Mutating a minibinder against Rpo11

The target is DNA-directed RNA polymerase subunit Rpo11.

Target sequence: MELKVLEKGKDFIKIEVKGESISFINLIKEELWNDENVSEAAWIKEHPYMAEPKLFVKMKGKAKPEVAIERAIKRISVKLKELEGEFKRALKD

Starting binder: NLLADIIATMRSAMNDVIRAKAKRDKSGGEMAEQISKRIESINQVREVLSGLEELAKFIQAAAAHHH

Predicted starting complex, target first:
Amino acid sequence: MELKVLEKGKDFIKIEVKGESISFINLIKEELWNDENVSEAAWIKEHPYMAEPKLFVKMKGKAKPEVAIERAIKRISVKLKELEGEFKRALKD
Amino acid sequence: NLLADIIATMRSAMNDVIRAKAKRDKSGGEMAEQISKRIESINQVREVLSGLEELAKFIQAAAAHHH
């Protein structure tokens, strides 16, 4: 995975995510909509065949978009780690 | 929705393992096959977790550079 900040302002960030599927980016986008401080979260592909997908996040409050992305990742990771633990326990029984 | 799909797949895999254990396969043949198929599901979850961790580290670094 290759990551690059393309644009950043006071209340938004745009990140290029190379080497990951749109499904992965969409996972993060959908979790961001659960954050009450996020006004917009989208994946963007300016050119269907030539552009790398980008994650766009805009805030409506004081929190920085980087903080919203980190919190979304934490929430997804907690759910996946809990699921992995449940599965490992089921295997041992 | 990818997260919902991942959760559903893993829960289905867990139920399959539980049913195989309830069947009581003494040779381990059917149980071993179910376990092998479901180890792949764990690897898929771990790949997603690895991608999330990489993105989190990048975002933390990007936030630090702003200051």

All effects on binding described here are estimated from computed structures, and none has been tested by experiment.

What does Met14Arg/Ser41Glu/Ile42Phe/His67Gln do to the starting binder, where Met14 lies against target Glu86 and Phe87, Ile42 also meets that phenylalanine, and Ser41 and His67 make no lasting contact? The mutant ranks far better and becomes the reference, the design on which further mutations are made. Arg14 keeps methionine's partners, while Phe42 touches target Glu84 as well as Phe87. The larger ring may cover this helix better, though the four mutations cannot be credited separately.

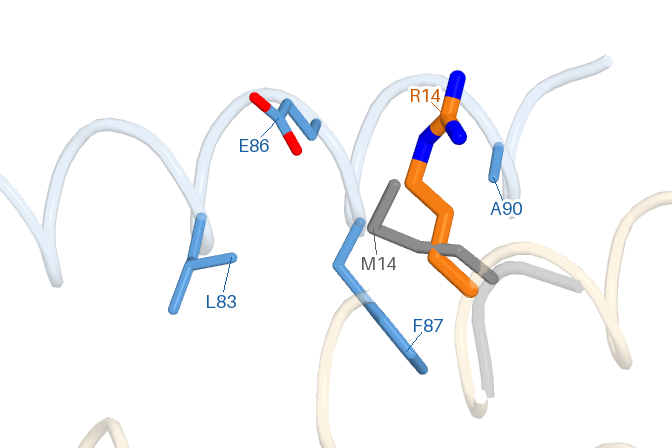
Met14Arg, with the old side chain gray, the new one orange, and target Leu83, Glu86, Phe87 and Ala90 blue. These views use one predicted model apiece and draw its polar contacts as dashes; the text follows the consensus of the predictions, so the two can differ.

How does Leu2Asp/Ala20Leu fare, given that binder Leu2 rests on target Asn26 and Leu27 and Ala20 has no steady partner? It is predicted to be beneficial and is carried forward. Asp2 hydrogen-bonds to target Asn26 and keeps a backbone bond to Glu30, while binder Leu20 stays out of contact. The new bond may outweigh the cost of bringing two acids together.

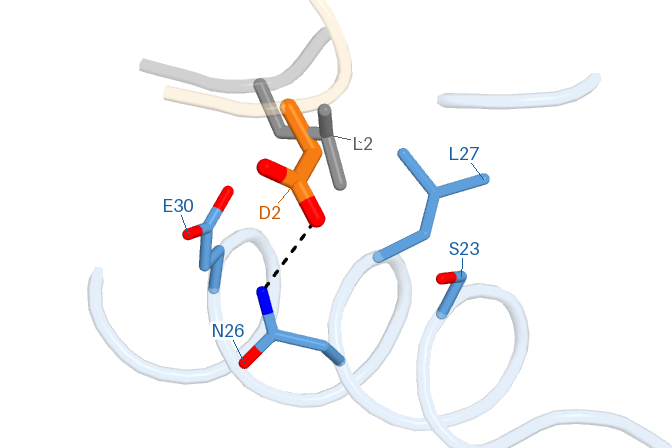
Leu2Asp beside target Ser23, Asn26, Leu27 and Glu30.

Binder Val17 sits against target Phe87, Ala90 and Leu91, and binder Phe58 against target Leu3, Lys4, Val5 and Ile15. What follows from Val17Glu/Phe58Tyr? The mutant comes out far behind in the prediction. It has no reliably modeled pose, but pushing a charged glutamate into a nonpolar patch is a plausible cause.

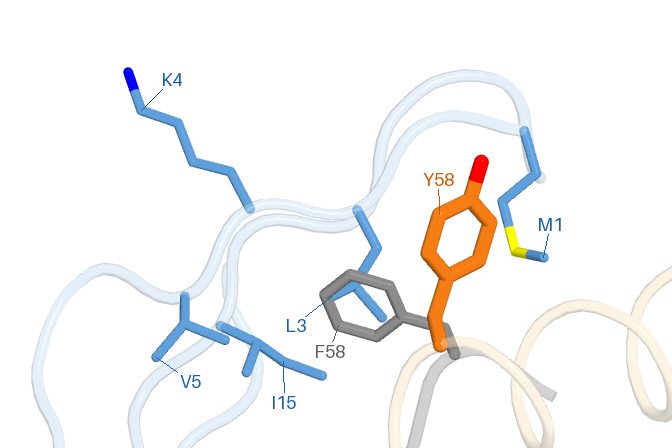
Phe58Tyr with target Leu3, Lys4, Val5 and Ile15.

What about Asp2Ser/Leu3Phe, which replaces the aspartate bonded to target Asn26 and Glu30 and a leucine touching target Leu27, Ile76 and Leu80? It ranks worse than the reference. Phe3 keeps leucine's partners and adds target Lys79, whereas Ser2 only grazes target Glu30, so the lost hydrogen bonds seem the likelier cost.

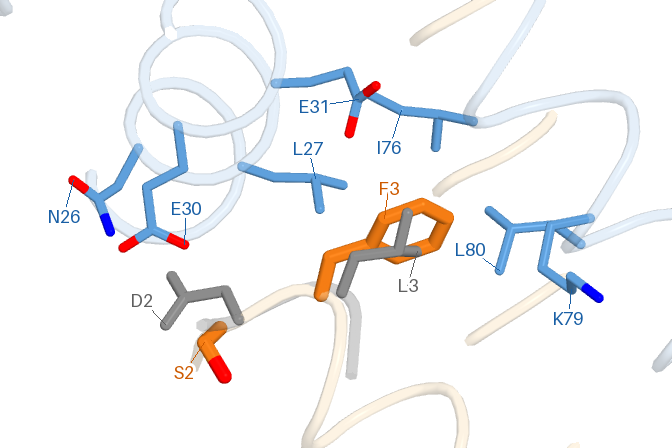
Asp2Ser/Leu3Phe among target Asn26, Leu27, Glu30, Ile76, Lys79 and Leu80.

How does Val17Gln/Ile35Tyr compare, when Val17 occupies the patch around target Phe87 and Ile35 only brushes target Leu91? It is far inferior by the score. Tyr35 settles against target Leu91, but Gln17 loses steady contact, and the binder's distant Asp2 loses both hydrogen bonds. A polar residue at position 17 may disturb how the whole helix sits.

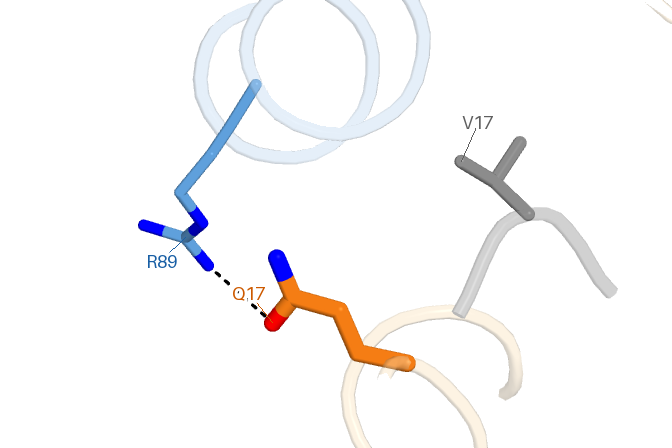
Val17Gln near target Arg89, with the reference overlaid on the mutant's pose.

Binder Glu54 touches target Met1, and binder Phe58 lies on the target's strands. What is the effect of Glu54Ile/Phe58Trp? It is predicted to be neutral, and the reference stands. Both new residues keep the old partners, although binder Gln60 loses its hydrogen bond to target Glu70. The strand surface appears to accept a larger ring without rewarding it.

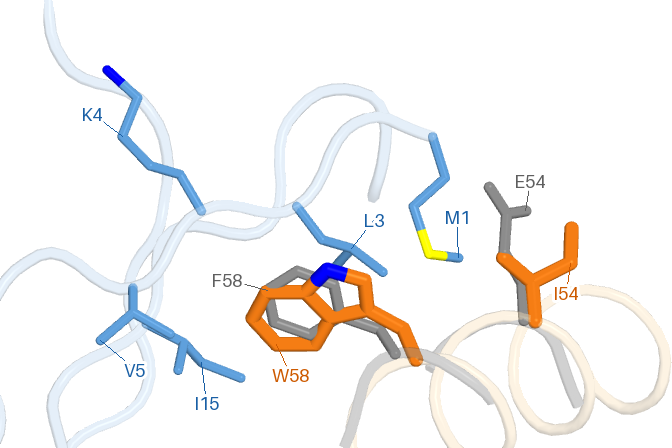
Glu54Ile/Phe58Trp against target Met1, Leu3, Lys4, Val5 and Ile15.

What happens with Lys21Tyr/Ile35Val/Arg38His/Ile59Arg? In the reference, Lys21 hydrogen-bonds to the backbone of target Ala90 and Leu91, Ile35 skims that leucine, Arg38 leans on target Phe87, and Ile59 meets target Glu66 and Ile69. The mutant ranks far worse and cannot be placed on the target with confidence. Losing lysine's bonds or putting a charge at position 59 could each contribute.

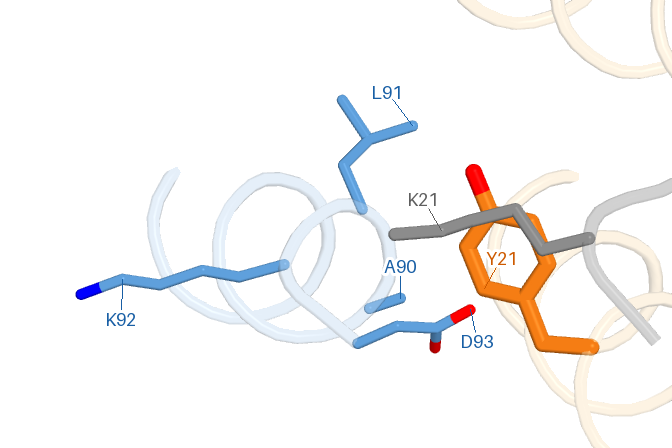
Lys21Tyr beside target Ala90, Leu91, Lys92 and Asp93.

Binder Phe42 covers target Glu84 and Phe87, while binder Leu52 nestles among target Phe24, Ile28, Ile73 and Ile76. Where does Phe42Ile/Leu52Asp land? It is predicted to be strongly deleterious, with no dependable pose. Since the starting design docks with Ile42, suspicion falls on Asp52, whose charge would be costly to bury in a hydrophobic pocket.

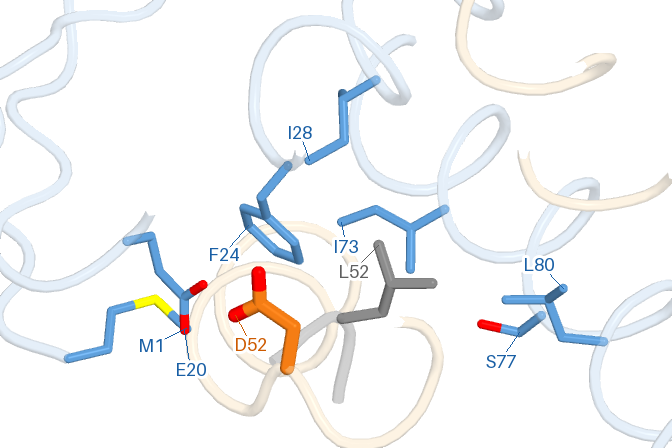
Leu52Asp overlaid on the reference pose, among target Phe24, Ile28, Ile73 and Leu80.

And Leu52Asn/Ile59Tyr, which changes the same pocket leucine and the isoleucine next to target Glu66 and Ile69? This mutant falls far behind in the prediction, and its placement is uncertain. Asparagine is uncharged, but its amide needs hydrogen-bond partners that the pocket is unlikely to supply. The bulk of Tyr59 may add to the problem.

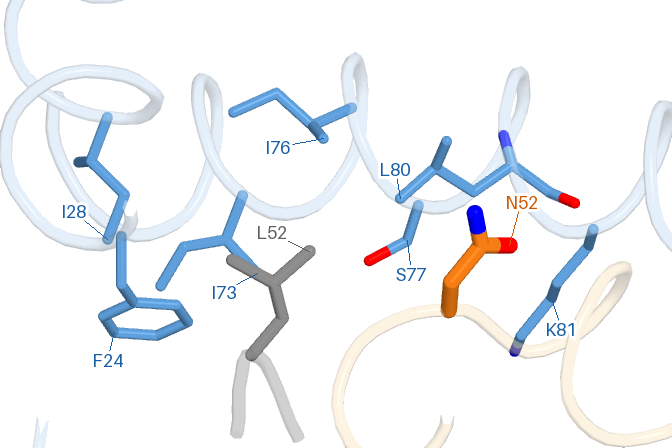
Leu52Asn overlaid on the reference pose, among target Phe24, Ile28, Ile73 and Ile76.

What comes of Arg14His/Ile18Thr, where Arg14 contacts target Glu86 and Ile18 contacts target Ala90? The pair ranks far worse. His14 reaches both of those target residues, while Thr18 is left with only a glancing contact. Reduced nonpolar cover may matter, but these modest changes do not explain so large a drop.

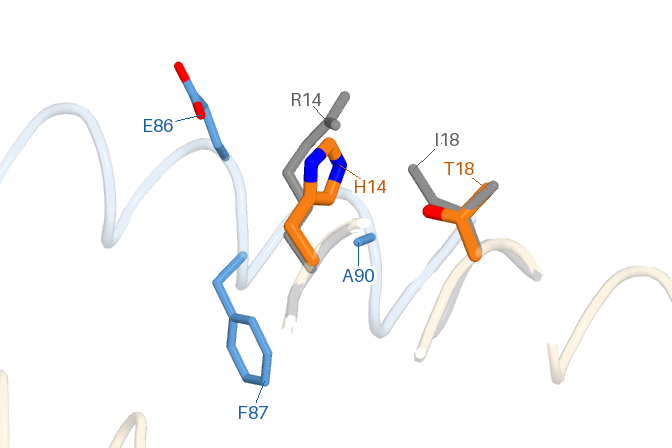
Arg14His/Ile18Thr facing target Glu86, Phe87 and Ala90.

Binder Lys26 lies in a loop with no steady target contact, and binder Val48 touches target Leu80. How does Lys26Leu/Val48Ile do? It is superior by the score and becomes the reference. Ile48 spans target Leu27 and Leu80, while Leu26 still has no partner. Isoleucine's extra carbon plausibly fills space between two target helices, though a contribution from the loop cannot be excluded.

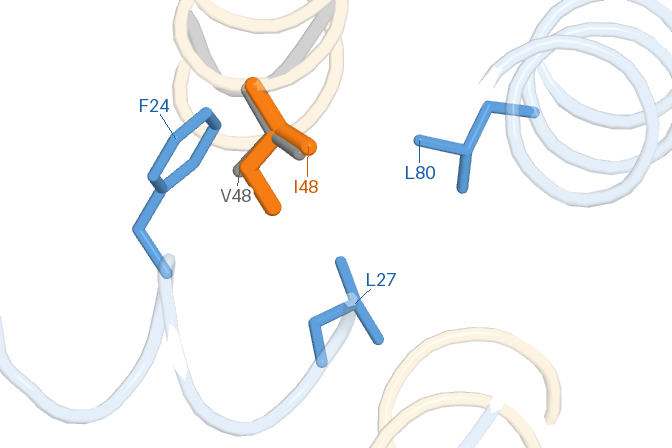
Val48Ile with target Phe24, Leu27 and Leu80.

What does Lys21Ile/Ala62Glu change, with Lys21 bonded to the backbone of target Ala90 and Leu91 and Ala62 just reaching target Val5? The mutant is predicted to be deleterious. Glu62 makes fuller contact with that valine, but Ile21 touches only target Asp93. A hydrocarbon side chain cannot donate lysine's hydrogen bonds, which may account for the decline.

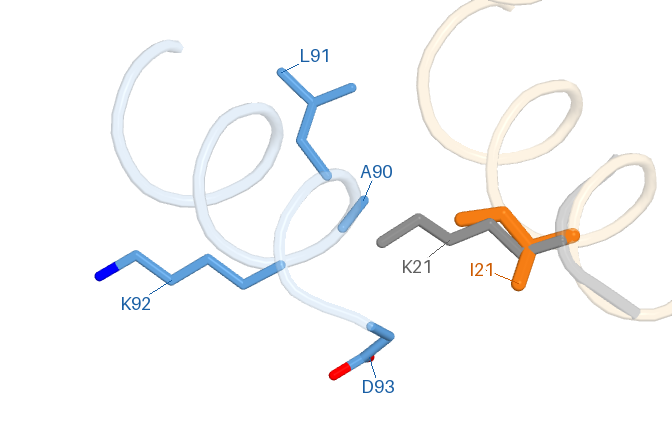
Lys21Ile near target Ala90, Leu91, Lys92 and Asp93.

Binder Arg38 rests on target Phe87, and binder Ala56 on target Ile73. How is Arg38Lys/Ala56Leu ranked? It comes out about level and is not kept. Leu56 adds a contact with target Glu70, while Lys38 hardly reaches the phenylalanine. A gain may offset a loss, or neither may matter much.

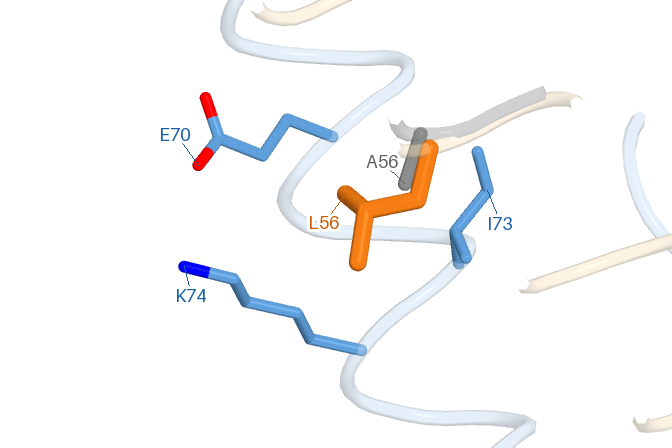
Ala56Leu alongside target Glu70, Ile73 and Lys74.

What of Arg46Lys/Glu54Lys, given that Arg46 forms a salt bridge with target Glu84 near target Lys88, and Glu54 touches target Met1? The prediction is neutral, leaving the reference unchanged. Lys54 keeps the methionine contact, and Lys46 gives up the salt bridge. That bridge may be worth little because it also places arginine beside a positive target residue.

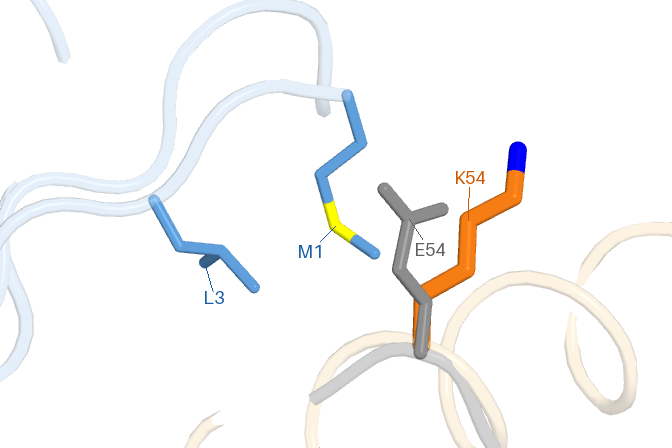
Glu54Lys next to target Met1 and Leu3.

How does Leu3Tyr/Ile48Met/Leu52Met/Gln60Ile turn out? Beforehand, binder Leu3 meets target Leu27 and Ile76, Ile48 spans target Leu27 and Leu80, Leu52 fills its pocket, and Gln60 hydrogen-bonds to target Glu70. The mutant is far inferior by the score. Met52 keeps the pocket contacts, but Tyr3 trades target Ile76 for Lys79, Met48 loses target Leu80, and binder positions 2 and 60 each lose a hydrogen bond. Several small misfits may be adding up.

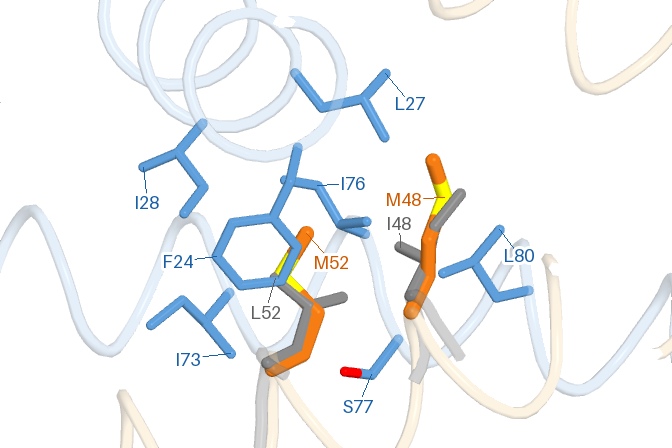
Ile48Met/Leu52Met among target Phe24, Leu27, Ile28, Ile73, Ile76 and Leu80.

What results from Leu52Asn/Gln60Lys, which replaces the pocket leucine and the glutamine bonded to target Glu70? It ranks far worse. Neither new residue holds a steady contact with the target. The Gln60 bond is also missing in the neutral Glu54Ile/Phe58Trp mutant, so the polar residue at position 52 is the more probable cause.

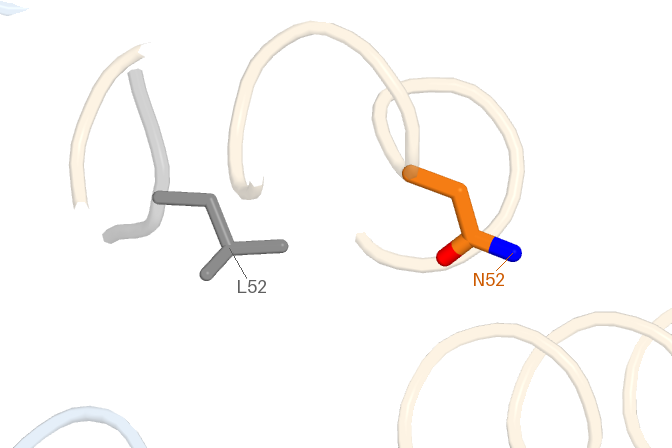
Leu52Asn, with the reference overlaid on the mutant's pose and only the binder drawn.

Where does Asp2Asn/Ile35Trp/Leu52Trp/Leu55Met stand? In the reference, Asp2 bonds to target Asn26 and Glu30, Ile35 grazes target Leu91, Leu52 occupies the pocket, and Leu55 touches target Leu3 and Ile73. The combination is predicted to be strongly deleterious and yields no trustworthy pose. Tryptophan may be too large for the pocket, although four simultaneous mutations leave the cause open.

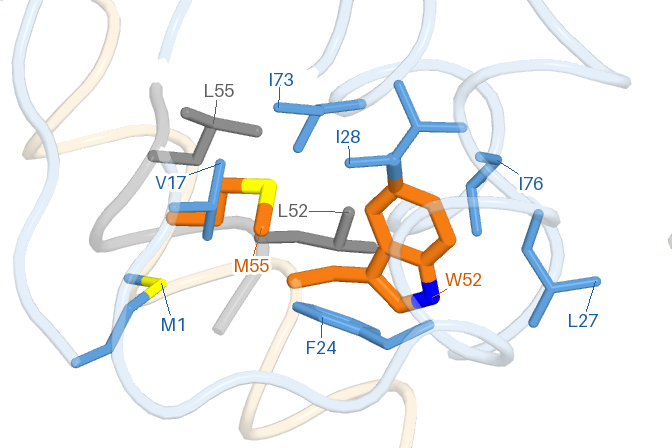
Leu52Trp/Leu55Met with target Met1, Phe24, Ile28, Ile73 and Ile76.

Binder Lys21 bonds to the backbone at the end of the target's last helix, and binder Arg38 lies on target Phe87. What does Lys21Leu/Arg38Tyr bring? It comes out far behind in the prediction. Tyr38 gains a hydrogen bond to the backbone of target Phe87, but Leu21 scarcely touches the target, and binder Val17 loses target Phe87 and Ala90. The missing lysine bonds probably hurt, and tyrosine may also crowd the valine aside.

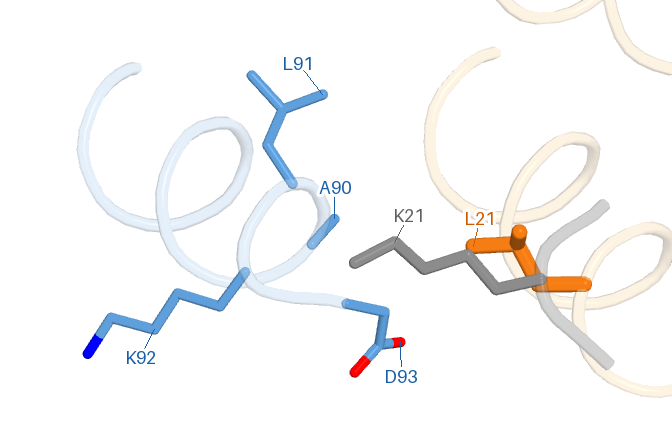
Lys21Leu by target Ala90, Leu91, Lys92 and Asp93.

What is predicted for Asp2Gln/Phe58Met, which alters the hydrogen-bond partner of target Asn26 and Glu30 and the ring on the target's strands? It ranks about the same and is not adopted. Gln2 keeps both bonds and adds one to the backbone of target Ser23, while Met58 shifts to target Met1, Glu2 and Leu3. Better polar contacts may balance reduced cover of the strands.

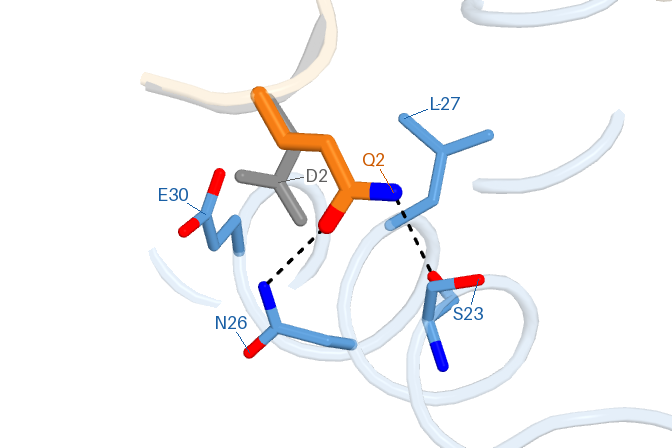
Asp2Gln with target Ser23, Asn26, Leu27 and Glu30.

Which design ranks best overall? It is the reference carrying Leu2Asp/Met14Arg/Ala20Leu/Lys26Leu/Ser41Glu/Ile42Phe/Val48Ile/His67Gln, which ranks far better than the start and has a confidently predicted interface.

Final binder: NDLADIIATMRSARNDVIRLKAKRDLSGGEMAEQISKRIEEFNQVREILSGLEELAKFIQAAAAHHQ

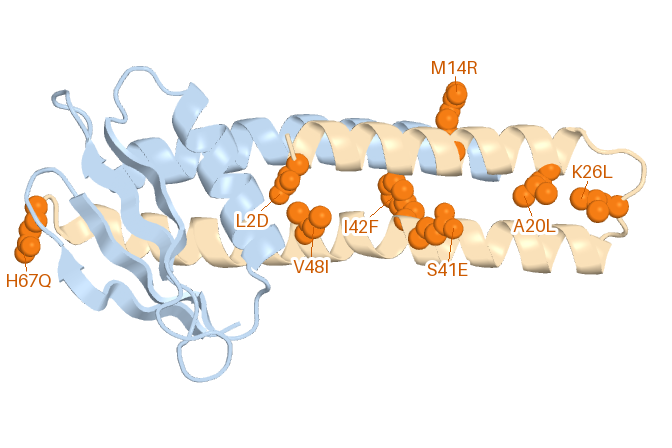
The final complex, with the target pale blue, the binder pale orange and side chains that differ from the start as orange spheres.

What, then, does this target want from a binder? The predictions favor a closely fitted hydrophobic face against the target's helices. At its center, binder Leu52 sits among target Phe24, Ile28, Ile73 and Ile76. Every mutant replacing it, whether with Asp, Asn, Met or Trp, ranks far worse, though each carries other mutations too. Modestly larger nonpolar residues along the same face, Ile48 on target Leu27 and Leu80 and Phe42 on target Leu83 and Phe87, both appear in improved designs.

At the edges, the predictions favor a small nonpolar residue such as valine at binder position 17, a lysine at 21 to bond with the backbone of target Ala90 and Leu91, and a polar residue at 2, such as aspartate or glutamine, that reaches target Asn26. Binder Arg14 and Ile18 seem worth keeping, while positions 46, 54 and 56 look more forgiving, and 58 accepts other large hydrophobic residues. The models argue against charge, polarity or extra bulk at binder position 52, polar side chains at 17, and giving up the hydrogen bonds at either end of the binder's first helix.